# Designing a nanobody against a gamma-butyrobetaine hydroxylase-like domain

The target is a gamma-butyrobetaine hydroxylase-like N-terminal domain-containing protein from Lacipirellulaceae.

Target sequence: MSIISAPRDVQALRGESVLRIVWPDREDRLAFRFARGECQCAQCVNEWTGARILDPETVPLDITIEQMELVGAYAVRIHWSDGHQSGLYTWERLRKLGEQSTSSGSAS

Starting nanobody, numbered sequentially along the chain: DVQLQESGGGLVQAGGSLRLSCAASGSFFNFYSPGWWRQAPGKEREFVARIDRRGRTELADSVKGRFTISIDSAENTLALQMNRLKPEDTAVYYCFAERYQFYWGQGTQVTVSS

In silico complex, binder last:
Amino acid sequence: MSIISAPRDVQALRGESVLRIVWPDREDRLAFRFARGECQCAQCVNEWTGARILDPETVPLDITIEQMELVGAYAVRIHWSDGHQSGLYTWERLRKLGEQSTSSGSAS
Amino acid sequence: DVQLQESGGGLVQAGGSLRLSCAASGSFFNFYSPGWWRQAPGKEREFVARIDRRGRTELADSVKGRFTISIDSAENTLALQMNRLKPEDTAVYYCFAERYQFYWGQGTQVTVSS
């Protein structure tokens, strides 16, 4: 249907361990540990079966973002403190994660 | 709150040179990989060049050997030296900085005539 527009801002708030995403119409806040556990790269998800290779429970509690790298007009690559940097998060993926977090019972 | 401002764009004949500059409200060494992107009419914005905190540079294949990126610490400016310009280099050039968030300049037009 429609392509998710790029957010107005994406901020790694390291003091809060939260990825803040400001869309034209809403703001989403994703815990670093949650976002890391939702990585969709081939090291984290089996491309053949769709099964998660990464066990989210093994993500360090103190995981943080070391850097973010803009990829084209459609995604961000995140360099995690556990050394993982192959994860690409499209704006569509980030929007969906934000919506899932809100709908799973959290007030914004 | 970081502000980036480009300058140095303009009209130049093919084969000519231009030097773009970008001033920032804070030190460029506070950013991981400041750099330049460009956008031609009807195309998506594309990477041009970046420079890391240790002075290592990365350039897009289409500009390697022609463009050079640098930081002038004394003036706190990011520069893009563009040599042997081609009509294909015509675009709005954006200063860009990133680390824990993304910062973009307003853009400066570069037009290369044949």

All structures and binding outcomes here are computed predictions, and none is measured in an assay.

## Round 1: Q101S

Might the Q101S variant, altered in the nanobody's CDR3 loop, be expected to bind more poorly? No, predicted binding is similar. The parent sequence, meaning the best design so far, is still the starting nanobody, which the model cannot place reliably on the target. In the variant, the small polar S101 hydrogen-bonds to the target's D9 and V10 backbone and rests against its Q11. These contacts bring no clear advantage, so Q101 stays.

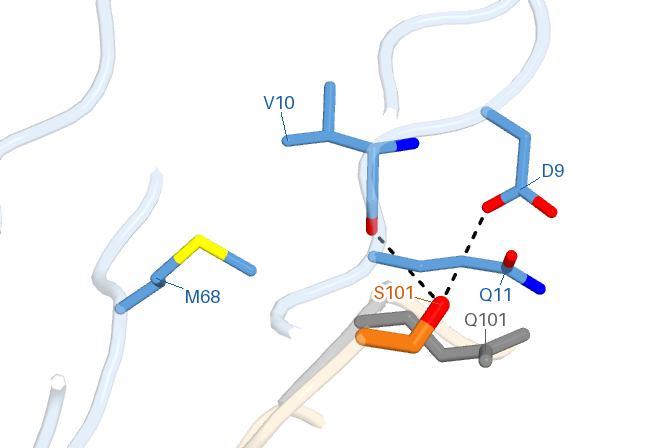
Q101S beside target D9, V10, Q11 and M68, with the old side chain gray, the new one orange and target residues blue. Dashes in these pictures mark polar contacts in a single prediction; some don't hold up in repeat predictions, and the text doesn't count them.

## Round 2: F102M

How does F102M in CDR3 compare with the parent sequence? It probably underperforms in the model and is dropped. A flexible, sulfur-containing chain replaces a flat aromatic ring. Neither version has a dependable pose, so contacts cannot explain the difference.

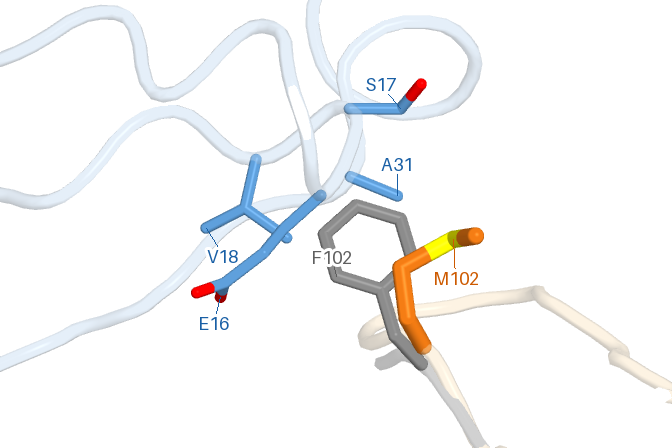
F102M near target E16, S17, V18 and A31, with the old binder laid onto the new pose.

## Round 3: E98H and R99F

Do E98H and R99F, both in CDR3, improve the fit to the target? No, predicted binding worsens, and neither is kept. Two oppositely charged neighbors give way to rings. The pose remains uncertain, and the effects of the two substitutions cannot be separated.

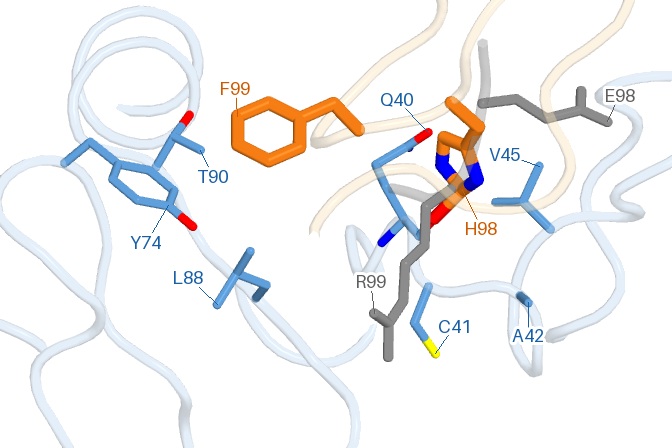
E98H and R99F near target Q40, C41, A42, V45, Y74, L88 and T90, with the old binder laid onto the new pose.

## Round 4: Y32F, Y100H and F102V

Do Y32F in CDR1 and Y100H and F102V in CDR3 strengthen binding? No, it is predicted to weaken, so the parent sequence stands. The set removes a hydroxyl at nanobody position 32 and shrinks two aromatic side chains, but no reliable pose shows which change matters.

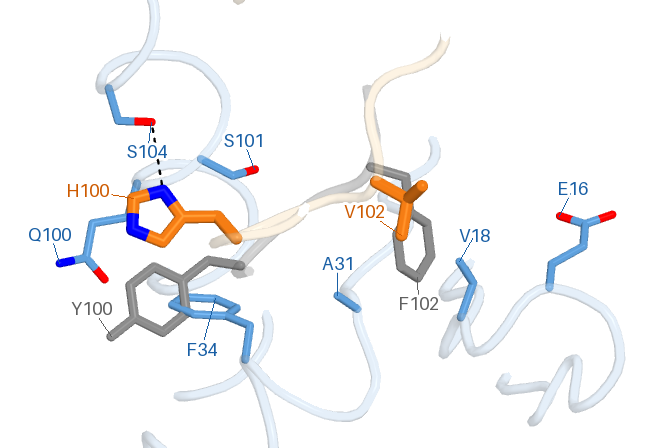
Y100H and F102V near target E16, V18, A31 and F34, with the old binder laid onto the new pose.

## Round 5: Y100G

Does Y100G in CDR3 reduce affinity for the target? Yes, predicted affinity falls, and the tyrosine stays. Glycine removes the side chain and frees the backbone. Either could be costly, though the interface is too uncertain to tell.

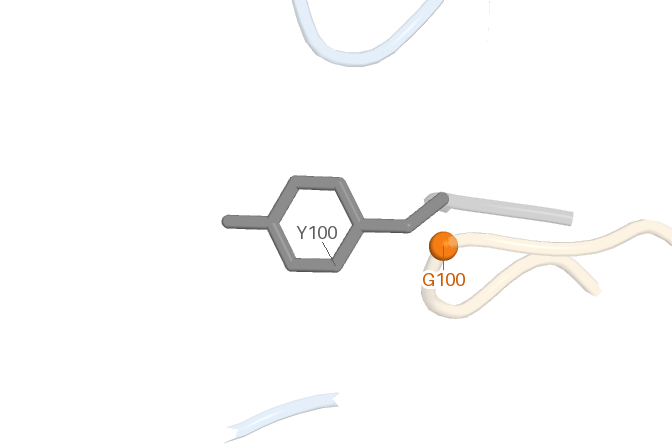
Y100G, with the old binder laid onto the new pose and no target residue close enough to draw.

## Round 6: Y100D

Does Y100D do anything to binding? Yes, it is predicted to weaken it and is set aside. Aspartate puts a short, negative side chain where CDR3 had a broad ring. Again there are no trustworthy contacts to compare.

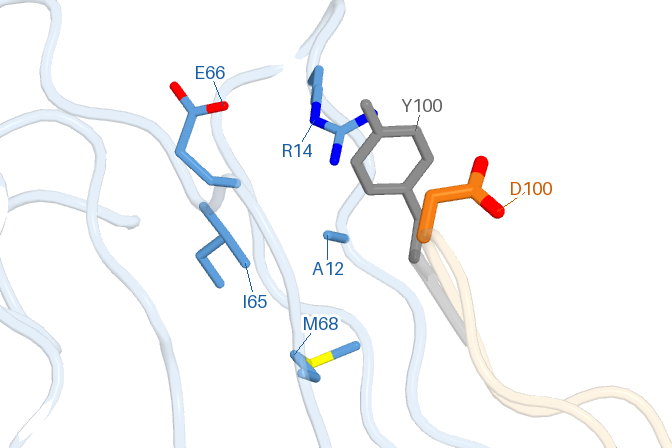
Y100D beside target A12, R14, I65, E66 and M68.

## Round 7: F31Y and Y100N

Might a variant with F31Y in CDR1 and Y100N in CDR3 bind more poorly? Yes, poorer binding is expected, and the pair is dropped. One substitution adds a hydroxyl, while the other trades a ring for a small amide. With no settled pose, neither can be singled out.

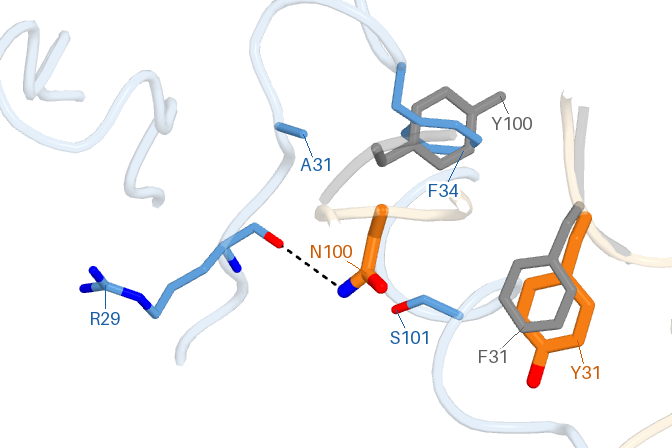
Y100N and F31Y near target R29, A31, F34 and S101, with the old binder laid onto the new pose.

## Round 8: Y100P

How does Y100P fare against the parent sequence? It is predicted to bind less well and is not kept. Proline stiffens CDR3 and removes a backbone hydrogen-bond donor. The pose is still unresolved, but since glycine and aspartate also fall short, the nanobody's tyrosine itself probably contributes something.

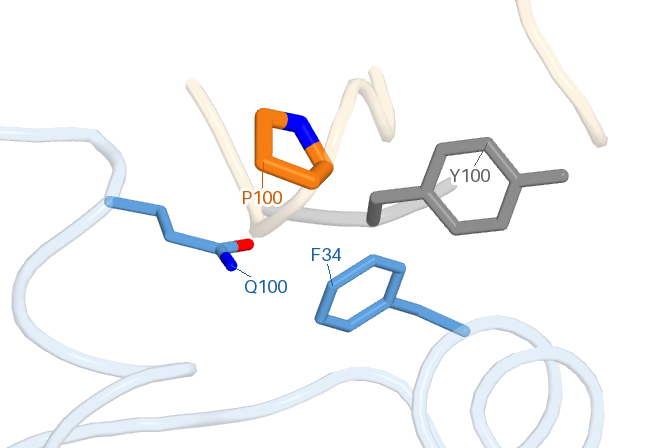
Y100P near target F34 and Q100, with the old binder laid onto the new pose.

## Round 9: Y32N

Does Y32N in CDR1 improve complementarity with the target? Yes, predicted binding improves, and this variant becomes the parent sequence. It has a defined pose, in which N32 lies against Q67 on a target strand. A compact amide may suit this polar spot better than a bulky ring, although the old tyrosine has no reliable contacts for comparison.

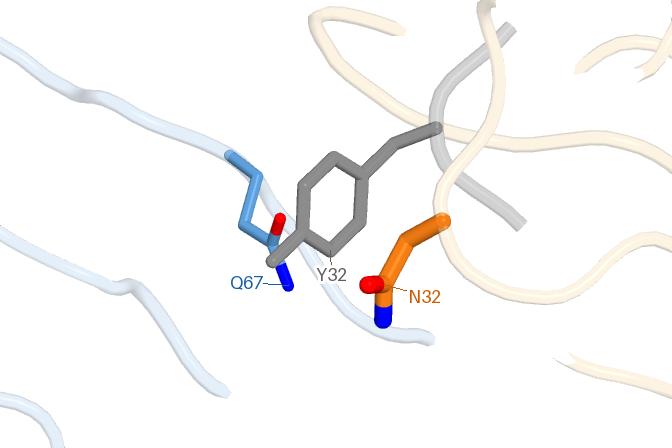
Y32N beside target Q67.

## Round 10: R99I and Q101R

Do R99I and Q101R in CDR3 strengthen binding? Yes, predicted binding is far stronger, and both are carried forward. The nanobody's Q101 touches and hydrogen-bonds to target Q11. R101 still packs there but now forms a salt bridge with target D9, despite sitting near the target's positive R20. The nanobody's R99 has a backbone hydrogen bond with target M68, whereas I99 makes no lasting contact.

Nearby, the nanobody's E98 moves from target E69 and L70 to Q67 and M68, and its F102 leaves target E69. The new charge pair is a plausible source of the gain, but this round cannot divide the credit.

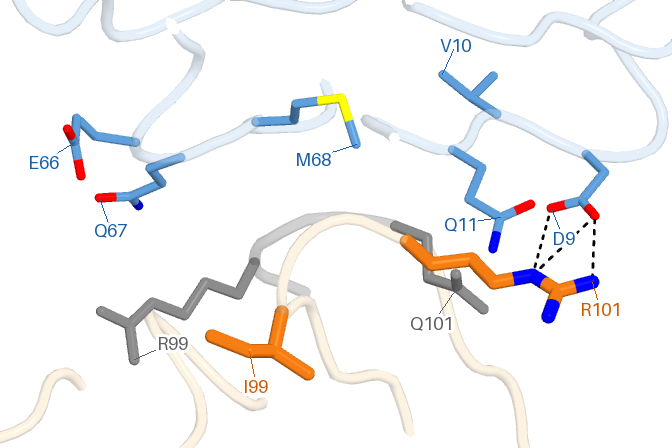
Q101R and R99I beside target D9, V10, Q11, E66, Q67 and M68.

## Round 11: F29S and E98I

Do F29S in CDR1 and E98I in CDR3 reduce affinity? Yes, the prediction is lower affinity, so neither is adopted. Nanobody position 29 makes no consistent target contact in either form. E98 packs against target Q67 and M68 and hydrogen-bonds to the M68 backbone, while nonpolar I98 keeps only the M68 packing.

The pose shifts as well. The nanobody's N32 trades packing on target Q67 for hydrogen bonds to Q67 and the M68 backbone, and it now touches M68. Framework residues W37 and E44 lose target G72 and A73, respectively. These losses may outweigh the gains.

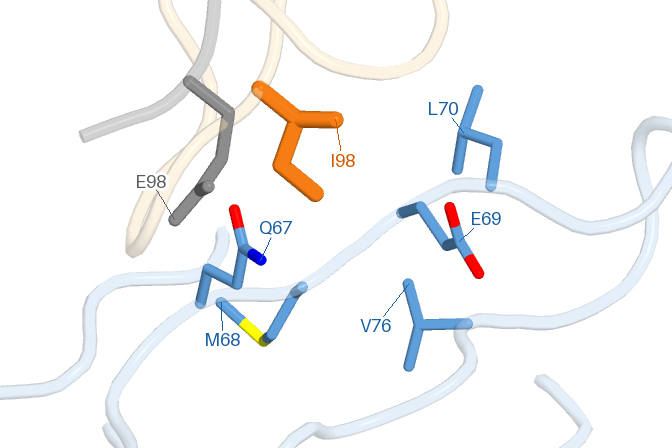
E98I beside target Q67, M68, E69, L70 and V76.

## Round 12: S33Y, R50T and F102M

Do S33Y in CDR1, R50T in CDR2 and F102M in CDR3 affect binding? Yes, they are predicted to weaken it greatly, and all are dropped. In the parent sequence, S33 only grazes target Q67, R50 forms a salt bridge with target E69, and F102 rests on the target's hydrophobic V10, M68 and L70. The variant has no reliable pose. Added bulk, lost charge or the missing ring could each contribute.

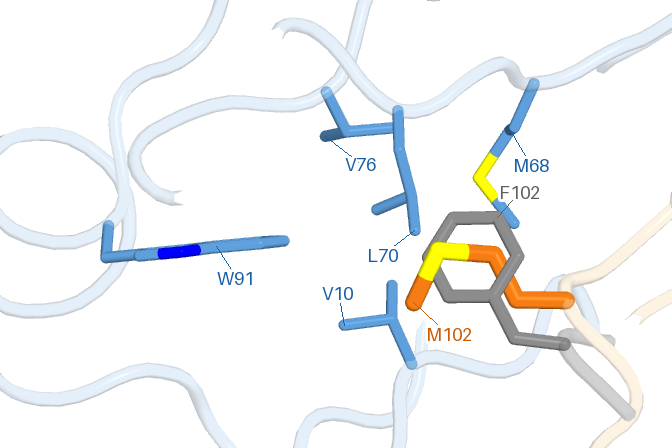
F102M beside target V10, M68, L70, V76 and W91.

## Round 13: F96L and Y100Q

Might a variant with F96L and Y100Q in CDR3 bind more poorly? Yes, much poorer binding is expected, and the parent sequence stands. Its F96 packs against target L70. Its Y100 lies against target R14 and E66, hydrogen-bonds to R14 and pairs backbone to backbone with target A12. With both rings gone, the model no longer places the nanobody confidently. Lost aromatic packing is a likely cause, though the share of each substitution is unknown.

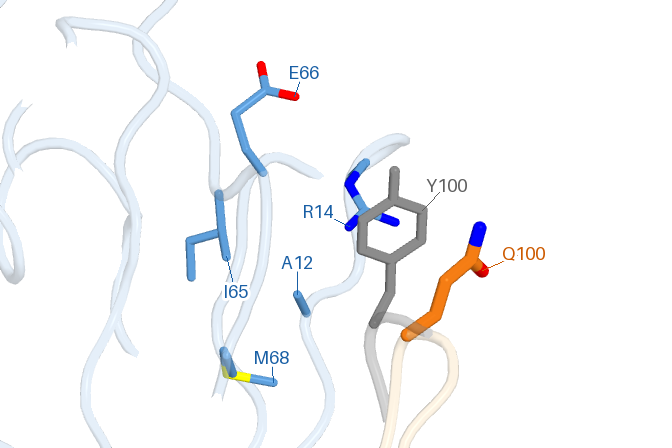
Y100Q beside target A12, R14, I65, E66 and M68.

## Round 14: N32Q, E98Y and F102L

How do N32Q in CDR1 and E98Y and F102L in CDR3 compare with the parent sequence? Together they fall far below it in predicted binding and are not kept. They lengthen the amide touching target Q67, replace the acid bonded to the target's M68 backbone, and shrink the residue covering target V10, M68 and L70. The pose becomes uncertain, and no single change can be blamed.

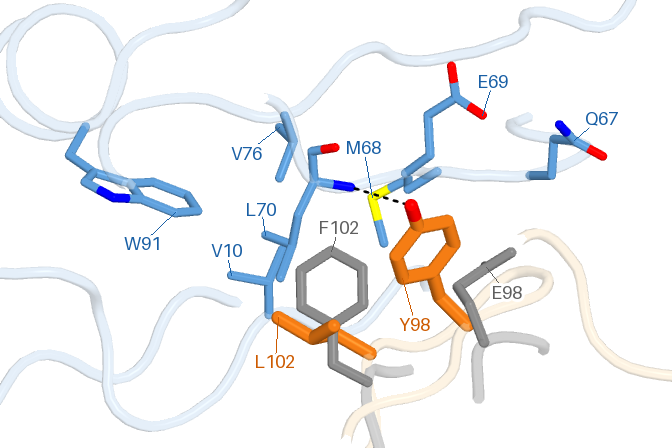
F102L and E98Y beside target V10, Q67, M68, E69, L70, V76 and W91.

## Round 15: E98I

Does E98I alone improve the fit? No, predicted binding worsens, and E98 stays. As in round 11, I98 touches target M68 but gives up the hydrogen bond to its backbone and the packing on target Q67. The pose shifts, parting the nanobody's W37 and E44 from target G72 and A73. Its N32 swaps packing on target Q67 for packing on E69 and hydrogen-bonds to Q67 and the M68 backbone. In this parent sequence, E98I is therefore enough to cause a predicted loss without F29S.

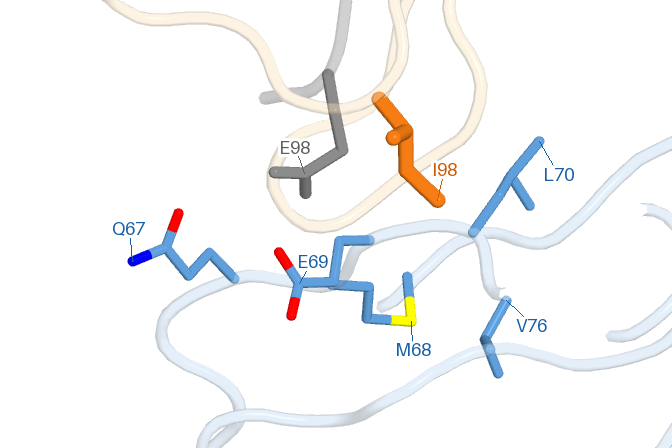
E98I beside target Q67, M68, E69, L70 and V76.

## Round 16: R101S

Does R101S in CDR3 strengthen binding? No, predicted binding is far weaker, and the arginine stays. R101 forms a salt bridge with target D9 and packs against target Q11, while the serine variant has no dependable pose. Any relief from repulsion by target R20 seems not to compensate. Serine merely matches glutamine in round 1, which suggests that this site rewards arginine's charge and reach over polarity alone.

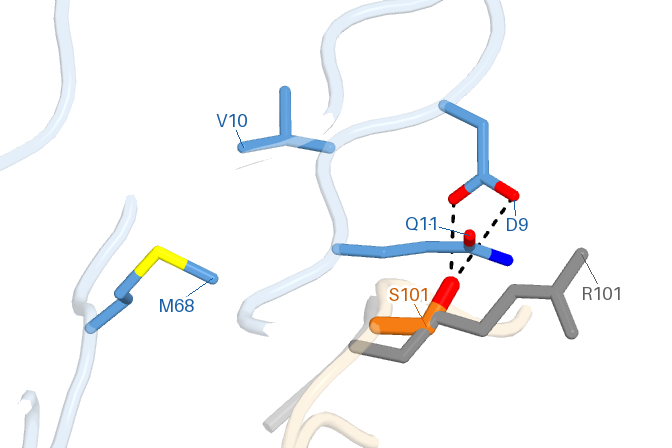
R101S beside target D9, V10, Q11 and M68.

## Round 17: F31Y, R50N and E98I

Do F31Y in CDR1, R50N in CDR2 and E98I in CDR3 reduce affinity? No, predicted affinity rises, and all three enter the parent sequence. Nanobody position 31 has no stable target contact before or after, and N50 gives up the salt bridge with target E69 without replacing it. I98 again keeps only the packing on target M68.

The pose shifts much as in round 15: the nanobody's N32 hydrogen-bonds to target Q67 and the M68 backbone and packs on E69 instead of Q67, while its W37 and E44 leave target G72 and A73. Since E98I alone is unfavorable, the gain seems to need F31Y, R50N or both. The contacts do not explain why.

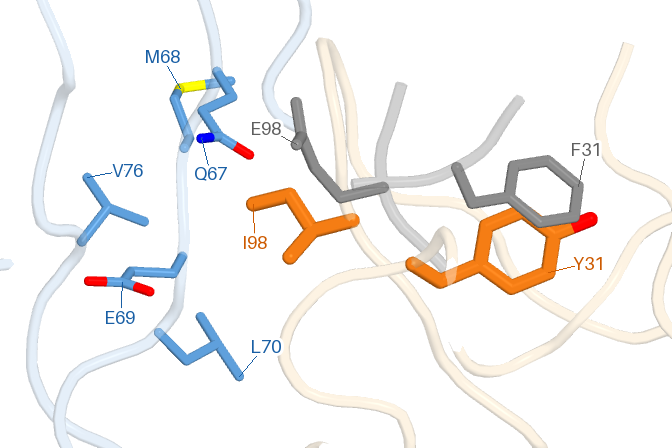
E98I and F31Y beside target Q67, M68, E69, L70 and V76.

## Round 18: F102L

Does F102L in CDR3 do anything to binding? Yes, it is predicted to weaken it sharply, so F102 stays. In this parent sequence, the ring packs against target P7, D9, V10 and W91. Leucine keeps the backbone hydrogen bond with target V10 but packs only against V10 and L70.

Elsewhere, the nanobody's F47 reaches target G72, while its N50 bonds to the backbone of target L70 and its I98 packs on that residue. However, its Y100 loses the hydrogen bond to target R14 and the packing on E66, and its W104 loses a bond to the target's R8 backbone. A broad ring probably seats CDR3 better than an aliphatic chain, which also fits the result for F102M.

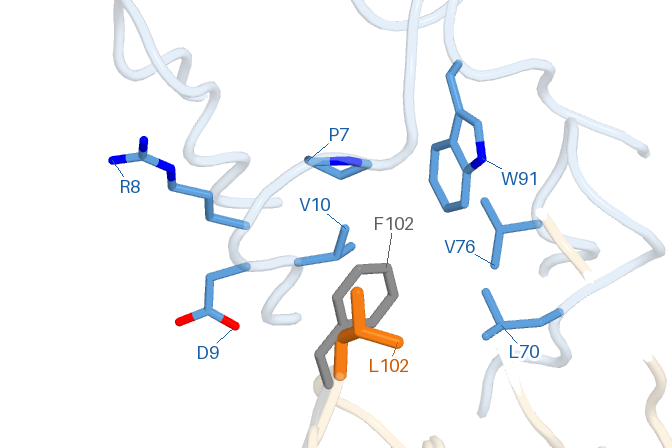
F102L beside target P7, R8, D9, V10, L70, V76 and W91.

## The resulting design

The best design comes from round 17 and carries F31Y, Y32N, R50N, E98I, R99I and Q101R. It is predicted to bind far better than the starting nanobody, with moderate confidence in the interface.

Its sequence: DVQLQESGGGLVQAGGSLRLSCAASGSFFNYNSPGWWRQAPGKEREFVANIDRRGRTELADSVKGRFTISIDSAENTLALQMNRLKPEDTAVYYCFAIIYRFYWGQGTQVTVSS

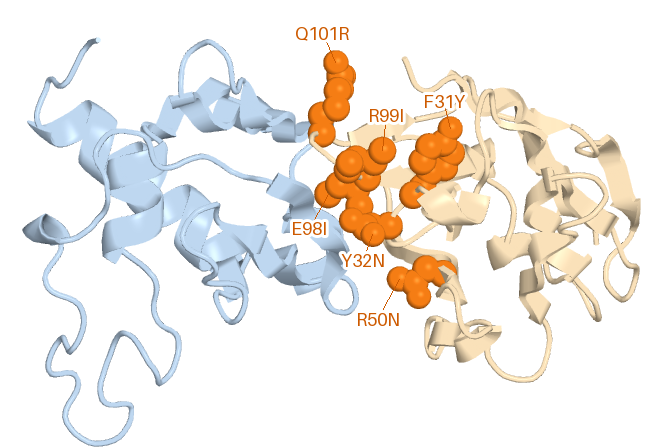
The whole complex, with the target pale blue, the nanobody pale orange and side chains that differ from the start as orange spheres.

## What this target wants from a binder

The predictions favor a CDR3 that pairs with two target strands, through backbone hydrogen bonds from nanobody I99 to target M68, Y100 to A12 and F102 to V10. Three CDR3 side chains stand out: tyrosine at 100 against target R14 and E66, arginine at 101 opposite target D9, and phenylalanine at 102 against target P7, V10 and W91. In CDR1, they favor a small amide at 32, which hydrogen-bonds to target Q67 and the M68 backbone.

Around this core, the nanobody's S33, W37 and F96 gather on target L70. In its framework, E44 forms a salt bridge with target R8, W104 bonds to the R8 backbone, and F47 touches target A73. These supporting positions are not tested individually.

The predictions argue against replacing the rings at nanobody positions 100 and 102 with the smaller side chains tried here, or giving up the arginine at 101. They favor I98 only in company with Y31 and N50, so those three are best carried together.